User: The target is a 4Fe-4S ferredoxin-type domain-containing protein from the Terrabacteria group: MGPVVSRRSLLAGAAGAAMLLGLGGGARYAWAVSEHELLRPPGGQDAERLTSLCIHCDRCRQACPMGAIESCSIEDGLLNVRTPKVNFRQSAVQRTLGTNEYHEATTGYCNFCDPDGTGCATKKCIAACPTGALAAFDETCESIGKAVIDPVFCINYPQMGQSPTGCRLCIDACSYEAIVMNDLQRPEVIADMCNGCGKCEMVCPSGTYRAHIGESALAEQAAAGVTDYQASLAYLRTYGVIPRGINVLASEA

The starting binder is a nanobody, numbered sequentially along its chain: QVQLVESGGGLVQAGGSLRLSCAASESISDALLVGWFRQAPGPEREFVATIIVIFNIAYYRNSVKGRFTISRDNAKNTVYLQMNNMKPEDTAVYYCAARYLPSPGSYEPLMYWGQGTQVTVSS

Structure prediction before any mutation:
């Protein structure tokens, strides 16, 4: 293990302290969302292997049957450009506000390549990689990340003195029983059971469904005085993302 | 600013039925969640039935599952709670609520509450 220049290292240093104390809540939020370690497809969790062996061919993204893989841009770091990342906030299967399509979506997460129950366990992104930059992966004992609940945006985490709401979408979506209702009637992730498939993030009702209609439609609704769309538009314009109540994050190290 | 006004509360015999209504001053189709909560003397406020608006999925407190039904009428901008086979332990003040996404820079939940309506179930 080489020296680690991580978000946690930066927060522990003087520069990290200045970021927490001297910047507004909005800047800190944007930093937290964009500064997390990149979430990689199965087999890409060794960052040195991935960056040294990846030839930027995009074959893994094209091979993913779930549409979960994106190519990194400059905002993801200069050395990471065109390497693969996973994004469970893609709107490939999400359609129209006011429908029930979000929880019925069959793509937009990593199913470890069992897309139609054929019994094929081949990780198509790994098989498509010509250099082995994506290594062999066993989802029964490895993970691409861990789900973490954000109590600010989870609609079942009311602030002090308020009741839970009964929402259990992430619990019902989880195929690995890694998310349970705790003693306070709030969702809680059992990290050892989570392999980072991302279905919980994909179905979360906070945020993403409004981003699906695009900035122009959000702006029209906000200009018409629809209050909740004003908040969504503000997040999108300020941070490039509408936050969710549960997120899959890379590395617990 | 969303205003919520409950109606339909009152006294009912055990085993009877009541239907609560909640009229909203703005569209509830834009909320993340709408629903009913209740507060008995002493205990904290607890959820009774909620709808995840975009998915139109209802969740119920276990003690009311099968007896209570939440519904809504978007044309009337109204949320309903049909309460059947009522029990004395259902006695409480019932509140309508709607939850929205908090604004950037604010981390407080944006939750609007009605004034409450008393429901009393006699044994």
């Amino acid at each position: 293990m080489g020296p680690v220049v991580s978000r946690r290292s930066l927060l522990a240093g003087a520069a990290g302290a200045a970021m927490l104390l001297g910047l507004g809540g909005g800047a800190r939020y944007a930093w937290a969302v964009s500064e997390h370690e990149l979430l990689r497809p199965p087999g890409g969790q060794d960052a040195e292997r991935l960056t040294s062996l990846c030839i930027h061919c995009d074959r893994c993204r094209q091979a993913c049957p779930m549409g979960a893989i994106e190519s990194c841009s400059i905002e993801d770091g200069l050395l990471n450009v065109r390497t693969p990342k996973v994004n469970f906030r893609q709107s490939a299967v999400q359609r129209t506000l006011g429908t029930n399509e979000y929880h019925e979506a069959t793509t937009g997460y990593c199913n470890f390549c069992d897309p139609d129950g054929t019994g094929c366990a081949t990780k198509k992104c790994i098989a498509a990689c010509p250099t082995g930059a994506l290594a062999a992966f066993d989802e029964t004992c490895e993970s691409i990340g861990k789900a973490v609940i954000d109590p600010v945006f989870c609609i079942n985490y009311p602030q002090m003195g308020q009741s839970p709401t009964g929402c259990r979408l992430c619990i019902d979506a989880c195929s690995y029983e890694a998310i349970v209702m705790n003693d306070l009637q709030r969702p809680e992730v059992i990290a050892d059971m989570c392999n980072g498939c991302g279905k919980c993030e994909m179905v979360c009702p906070s945020g993403t469904y409004r981003a699906h209609i695009g900035e122009s439609a959000l702006a029209e609704q906000a200009a018409a005085g629809v209050t909740d769309y004003q908040a969504s538009l503000a997040y999108l314009r300020t941070y490039g993302v509408i936050p969710r109540g549960i997120n899959v994050l890379a590395s617990e190290a | 600013q969303v205003q919520l006004v409950e109606s339909g509360g009152g006294l009912v015999q055990a085993g009877g039925s009541l239907r609560l209504s909640c009229a909203a001053s703005e569209s509830i189709s834009d909320a993340l969640l709408v629903g009913w909560f209740r507060q008995a003397p002493g205990p904290e406020r607890e959820f009774v039935a909620t709808i995840i608006v975009i998915f139109n999925i209802a969740y119920y407190r276990n003690s009311v599952k099968g007896r209570f039904t939440i519904s809504r009428d978007n044309a009337k901008n109204t949320v309903y709670l049909q309460m059947n086979n009522m029990k004395p332990e259902d006695t409480a003040v019932y509140y309508c609520a709607a939850r929205y996404l908090p604004s950037p820079g604010s981390y407080e939940p944006l939750m609007y509450w009605g004034q409450g309506t008393q429901v009393t179930v006699s044994s």

Where does it sit?

Expert: All structures and outcomes here are computed, not measured. The nanobody's CDR2 and nearby framework lie along the target's loop from Ser163 to Leu169 and reach its Pro205. CDR1 and CDR3 meet target Ile155, and CDR3 extends to target Tyr235.

User: What does D30E do in CDR1?

Expert: It is computed to be favorable and becomes the running best. Binder Asp30 only rests against target Val226. Glu30 keeps that contact, forms a salt bridge with target Arg210 and hydrogen-bonds to target Tyr229. The extra methylene probably brings the carboxylate within reach.

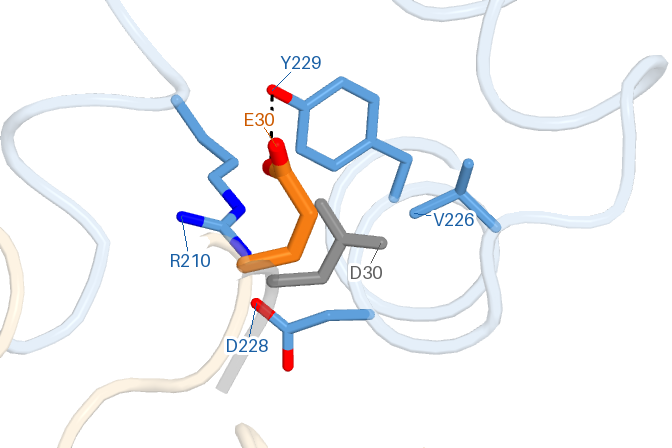
D30E, with the old side chain gray, the new one orange, and target Arg210, Val226 and Tyr229 blue. Here and below, any dashes link polar atoms that lie close in one sampled model; a bond that most other predictions lack is treated as absent in the text.

User: And I54R in CDR2 with M111E in CDR3?

Expert: The pair is computed to be favorable, and both join the running best. Binder position 54 gives up packing on target Tyr102 and Tyr209, and its arginine only grazes target Ala92 and Asn100. Binder Met111 brushes target Gln162, whereas Glu111 lies against target Met160. The pose shifts, and neither edit can be credited alone.

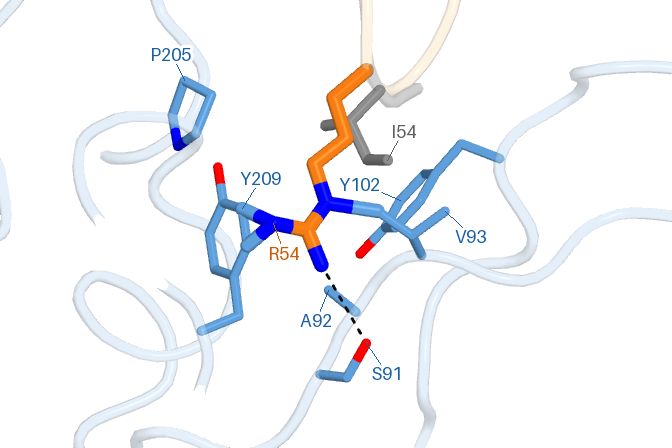
I54R near target Ala92, Tyr102 and Tyr209.

User: What about T50H, R99V and G105A?

Expert: This round is computed to be strongly unfavorable, with no reliable pose. In the running best, binder Thr50 hydrogen-bonds to the backbone of target Thr165, and binder Arg99 to that of target Ile155, Pro158 and Gln159. Valine's side chain cannot make such bonds, though the other edits may also contribute.

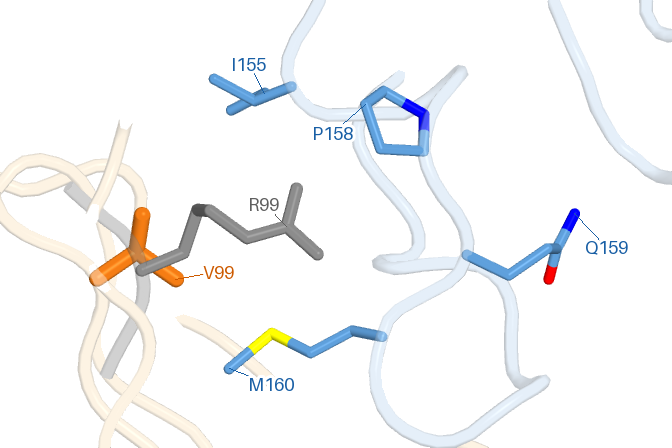
R99V laid onto the earlier pose, beside target Ile155, Pro158, Gln159 and Met160.

User: Suppose R54I comes with P104L and S106D?

Expert: Together they are computed to be strongly unfavorable. Binder Ile54 packs against target Pro205, Thr208 and Tyr209, but CDR3 loosens: Leu104 loses proline's contact with target Tyr235, and Asp106 loses serine's backbone hydrogen bond to target Tyr239. Those losses may outweigh the added packing.

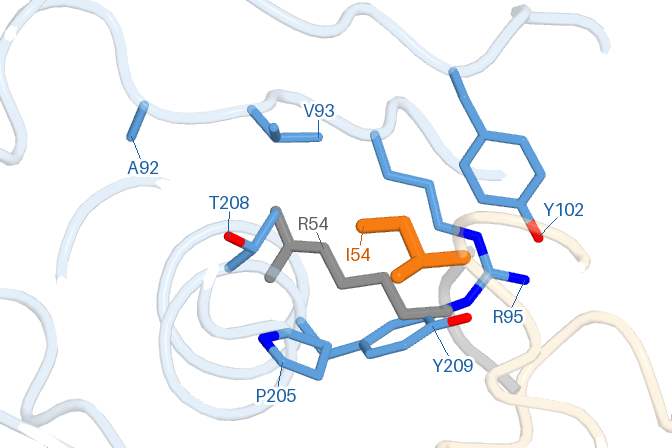
R54I among target Pro205, Thr208 and Tyr209.

User: How do L33I and R54Y fare?

Expert: They are computed to be heavily unfavorable, leaving no dependable placement. Binder Leu33 normally sits against target Ile155 and Thr165, while Arg54 has little contact to lose. Isoleucine's earlier branching or tyrosine's bulk could be the obstacle.

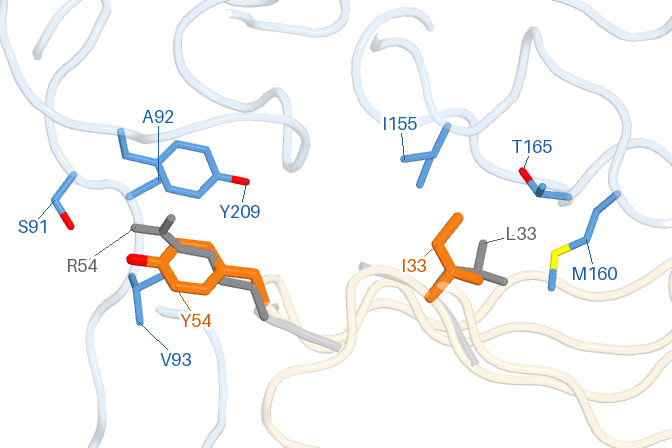
R54Y and L33I laid onto the earlier pose, with target Ala92, Ile155, Thr165 and Tyr209.

User: What happens with Y59P and S103P?

Expert: The two prolines are computed to be very unfavorable. Binder Tyr59 lies along target Gly166, Cys167 and Arg168 and hydrogen-bonds to the backbone of target Leu169; proline reaches only Gly166. Binder Pro103 also loses serine's backbone hydrogen bond to target Tyr239.

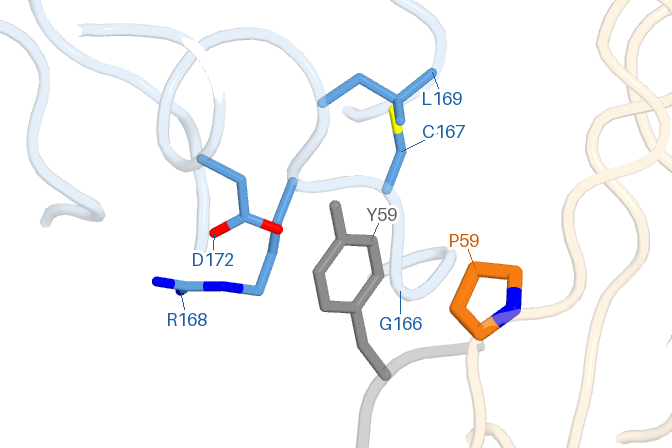
Y59P beside target Gly166 through Leu169.

User: And the conservative edits I52L and E111D?

Expert: Their combination is computed to be strongly unfavorable. Binder Ile52 touches target Cys167, Leu169 and Pro205, but leucine keeps only Pro205. The shorter Asp111 loses target Met160, and binder Arg99 lets go of target Pro158 and Gln159. Shape and reach seem to matter even when chemistry is preserved.

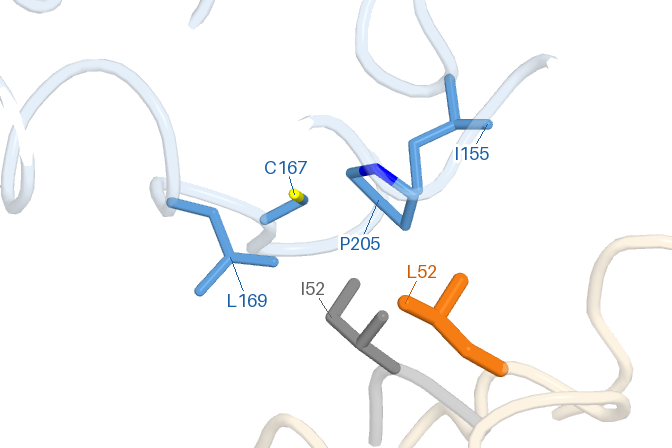
I52L with target Cys167, Leu169 and Pro205.

User: What does L32I do alone?

Expert: It is computed to be unfavorable. Either side chain packs on target Ile155, so the local contact explains little. The pose shifts, moving binder Tyr107 from target Val152 to Gln221 and Tyr229, and pulling binder Trp113 off target Gly161.

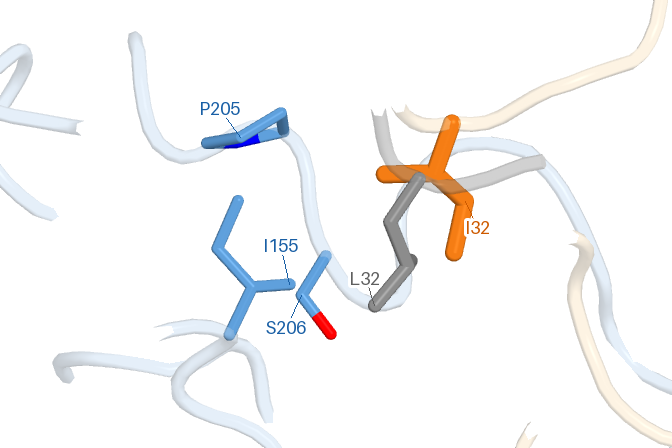
L32I near target Ile155, Pro205 and Ser206.

User: How about Y59T, P104G and G105R?

Expert: These are computed to be strongly unfavorable, and no trustworthy pose emerges. Threonine is probably too short to cover the target loop as binder Tyr59 does. The CDR3 edits also alter backbone flexibility where the binder meets target Tyr235 and Tyr239, so the cause is unresolved.

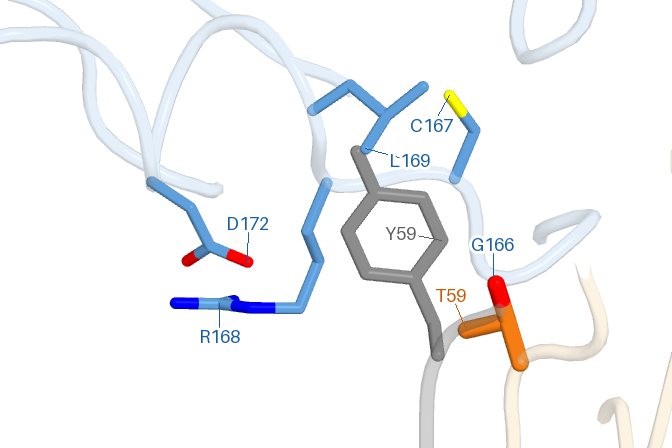
Y59T beside target Gly166, Cys167, Arg168 and Leu169.

User: What comes of R99I with P104M?

Expert: The result is computed to be very unfavorable. Binder Ile99 loses arginine's hydrogen bonds to the target backbone and only skims target Met160. Binder position 104 moves from target Tyr235 to His212 as the pose shifts. Losing the long hydrogen-bond donor is a plausible cause, but it is not isolated.

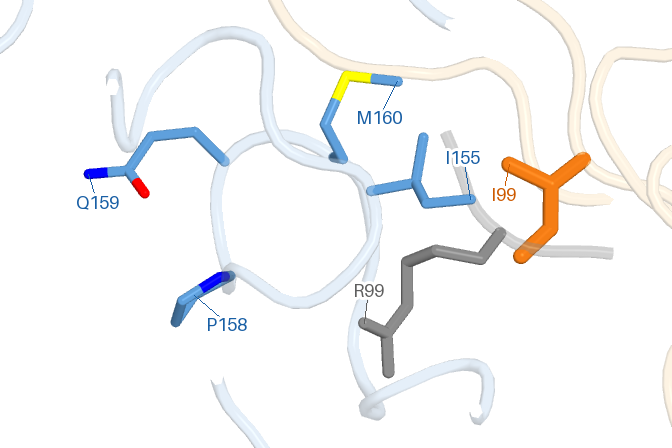
R99I with target Ile155, Pro158, Gln159 and Met160.

User: And A97M, P102W and Y107F, all in CDR3?

Expert: This set is computed to be unfavorable. Binder Met97 loses alanine's faint contact with target Met160. Binder Trp102 meets target Ala231, giving up proline's packing on target Phe153 and backbone bond to target Tyr235. Binder position 107 trades target Val152 and Tyr239 for Ala234 and Tyr235. The added bulk may be displacing the loop.

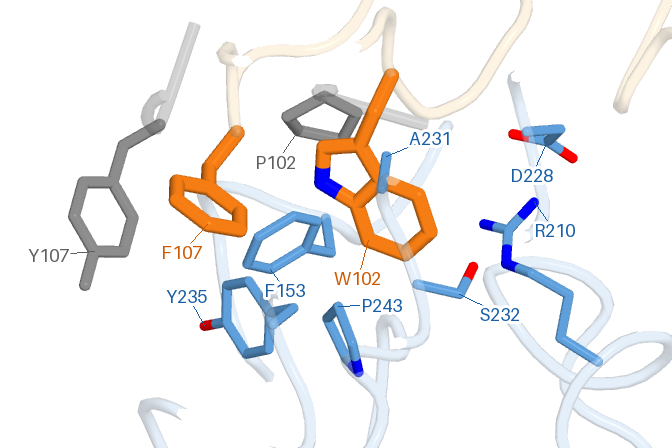
Y107F and P102W near target Phe153, Ala231 and Tyr235, with the old binder laid onto the new pose.

User: What about Y107L by itself?

Expert: The edit is computed to be unfavorable. Binder position 107 leaves target Val152 and Tyr239 for a largely hydrophobic patch of Ile213, Ala217, Leu218, Gln221 and Tyr229. That should suit leucine, but binder Arg99 loses its bonds to target Pro158 and Gln159 in the shifted pose, perhaps outweighing the gain.

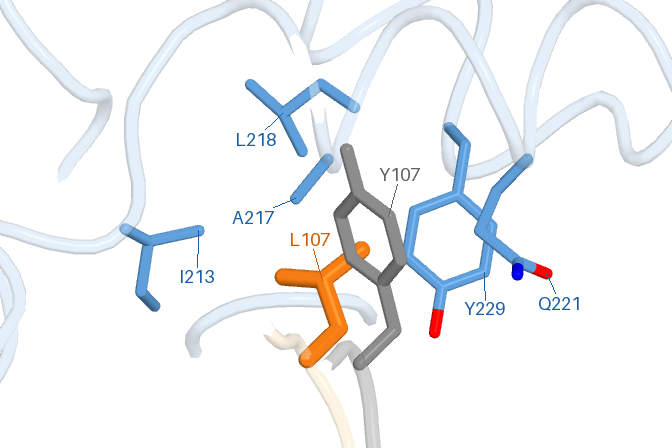
Y107L among target Ile213, Ala217, Leu218 and Tyr229, with the old binder laid onto the new pose.

User: What if L32I, A58P and Y107L come together?

Expert: The combination is computed to be favorable, and all three enter the running best. Binder Ile32 adds target Pro205 and Ser206 to its Ile155 contact, and binder Leu107 nestles against target Phe153, Ala217, Leu218 and Tyr229. In the new pose, binder Tyr59 gains a hydrogen bond to target Asp172, and binder Arg99 one to the backbone of target Met160.

Binder position 58 makes no steady contact before or after. Since L32I and Y107L each fare worse alone, Pro58 may help by stiffening CDR2, or those two may need each other.

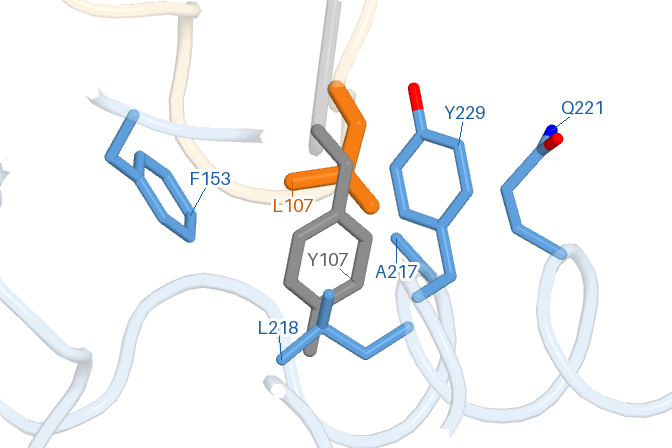
Y107L with target Phe153, Ala217, Leu218 and Tyr229, the old binder laid onto the new pose.

User: And I32L with P104A and P109A?

Expert: That round is computed to be strongly unfavorable. Binder Leu32 retains only a glancing touch on target Pro205. Ala104 loses proline's packing on target Ile213, and Ala109 loses it on target Met160. The prolines may supply both nonpolar surface and loop rigidity.

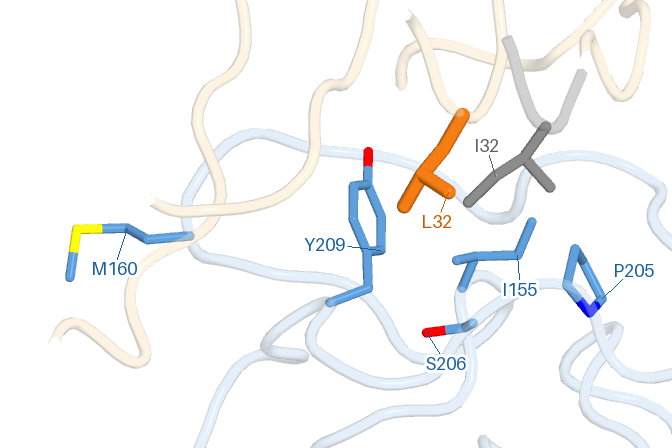
I32L near target Ile155, Pro205 and Ser206.

User: What does E30T do?

Expert: It is computed to be strongly unfavorable. Binder Glu30 no longer contacts the target steadily, nor does threonine, so direct contacts do not explain this. Elsewhere, binder Tyr59 loses its bond to target Asp172 and binder Arg99 its bond to target Met160, suggesting an indirect effect.

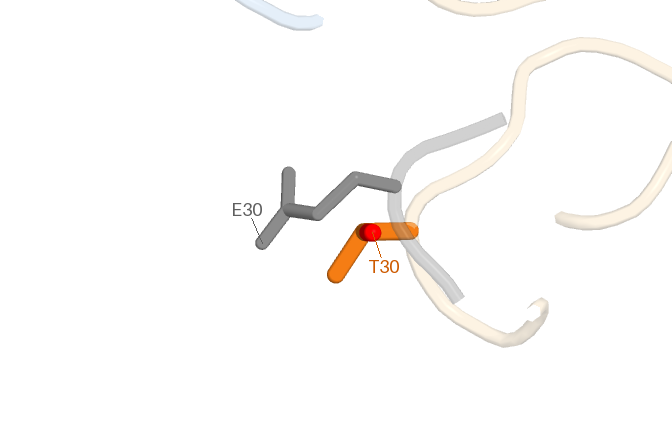
E30T, with the old binder laid onto the new pose and no target residue close enough to draw.

User: And E30S?

Expert: Serine is computed to be unfavorable, though less so than threonine. It also makes no steady contact, but the pose shifts and binder Arg99 loses its bonds to target Met160 and Ser163. Glutamate's charge or its influence on CDR1 shape may matter.

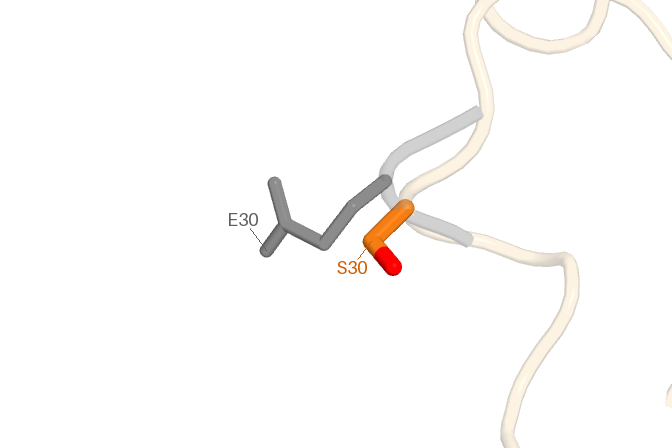
E30S, with the old binder laid onto the new pose and no target residue near enough to show.

User: How do R54K, Y59Q and S106T fare?

Expert: They are computed to be very unfavorable. Binder Gln59 still lies along the target loop but lacks tyrosine's hydrogen bonds to target Leu169 and Asp172. Binder positions 54 and 106 touch only lightly before and after, making Y59Q the likeliest cause, though it is not tested alone.

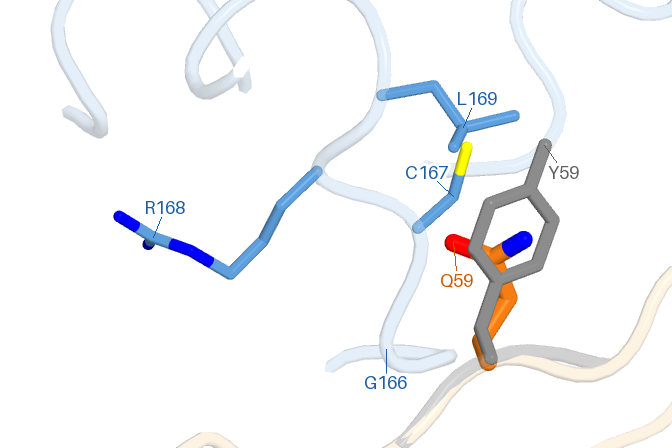
Y59Q beside target Gly166 through Leu169, with the old binder laid onto the new pose.

User: Which design is best overall?

Expert: The one carrying D30E, L32I, I54R, A58P, Y107L and M111E. It is predicted to bind far better than the start, and its modelled interface is confident: QVQLVESGGGLVQAGGSLRLSCAASESISEAILVGWFRQAPGPEREFVATIIVRFNIPYYRNSVKGRFTISRDNAKNTVYLQMNNMKPEDTAVYYCAARYLPSPGSLEPLEYWGQGTQVTVSS

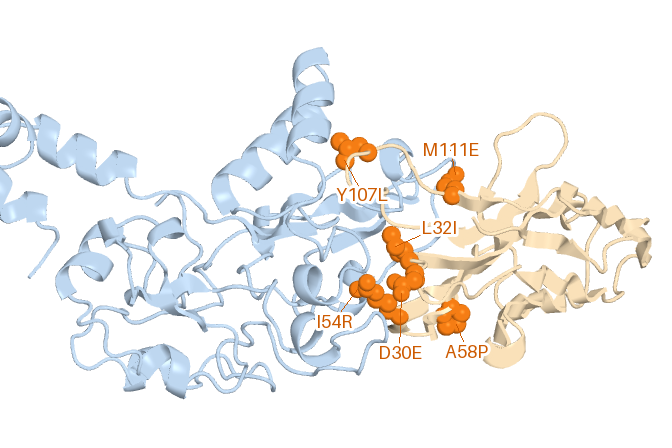
The final complex, target pale blue and binder pale orange, with side chains that differ from the start as orange spheres.

User: What does this target want from a binder?

Expert: The predictions favor close coverage of the target's loop from Met160 to Leu169. Its exposed backbone suits hydrogen-bonding side chains: binder Arg99 at Ile155, Met160 and Ser163, Thr50 at Thr165, Glu111 at Gln162, and Tyr59 at Leu169, with a further bond to Asp172.

Around these, they favor well-fitted hydrophobic residues: binder Ile32 and Ile52 near target Pro205, Leu33 and Phe47 at target Thr165, Phe55 at target Leu169, and Leu107 on the target's helical patch at Ala217, Leu218 and Tyr229. Ile32 and Leu107 are favored only as a set with Pro58. Binder Glu30 is preferred even without a steady contact.

The predictions argue against threonine or serine at binder position 30 and, less certainly because those edits come in groups, against shortening Arg99 or Tyr59, reshaping Ile52, or replacing the CDR3 prolines.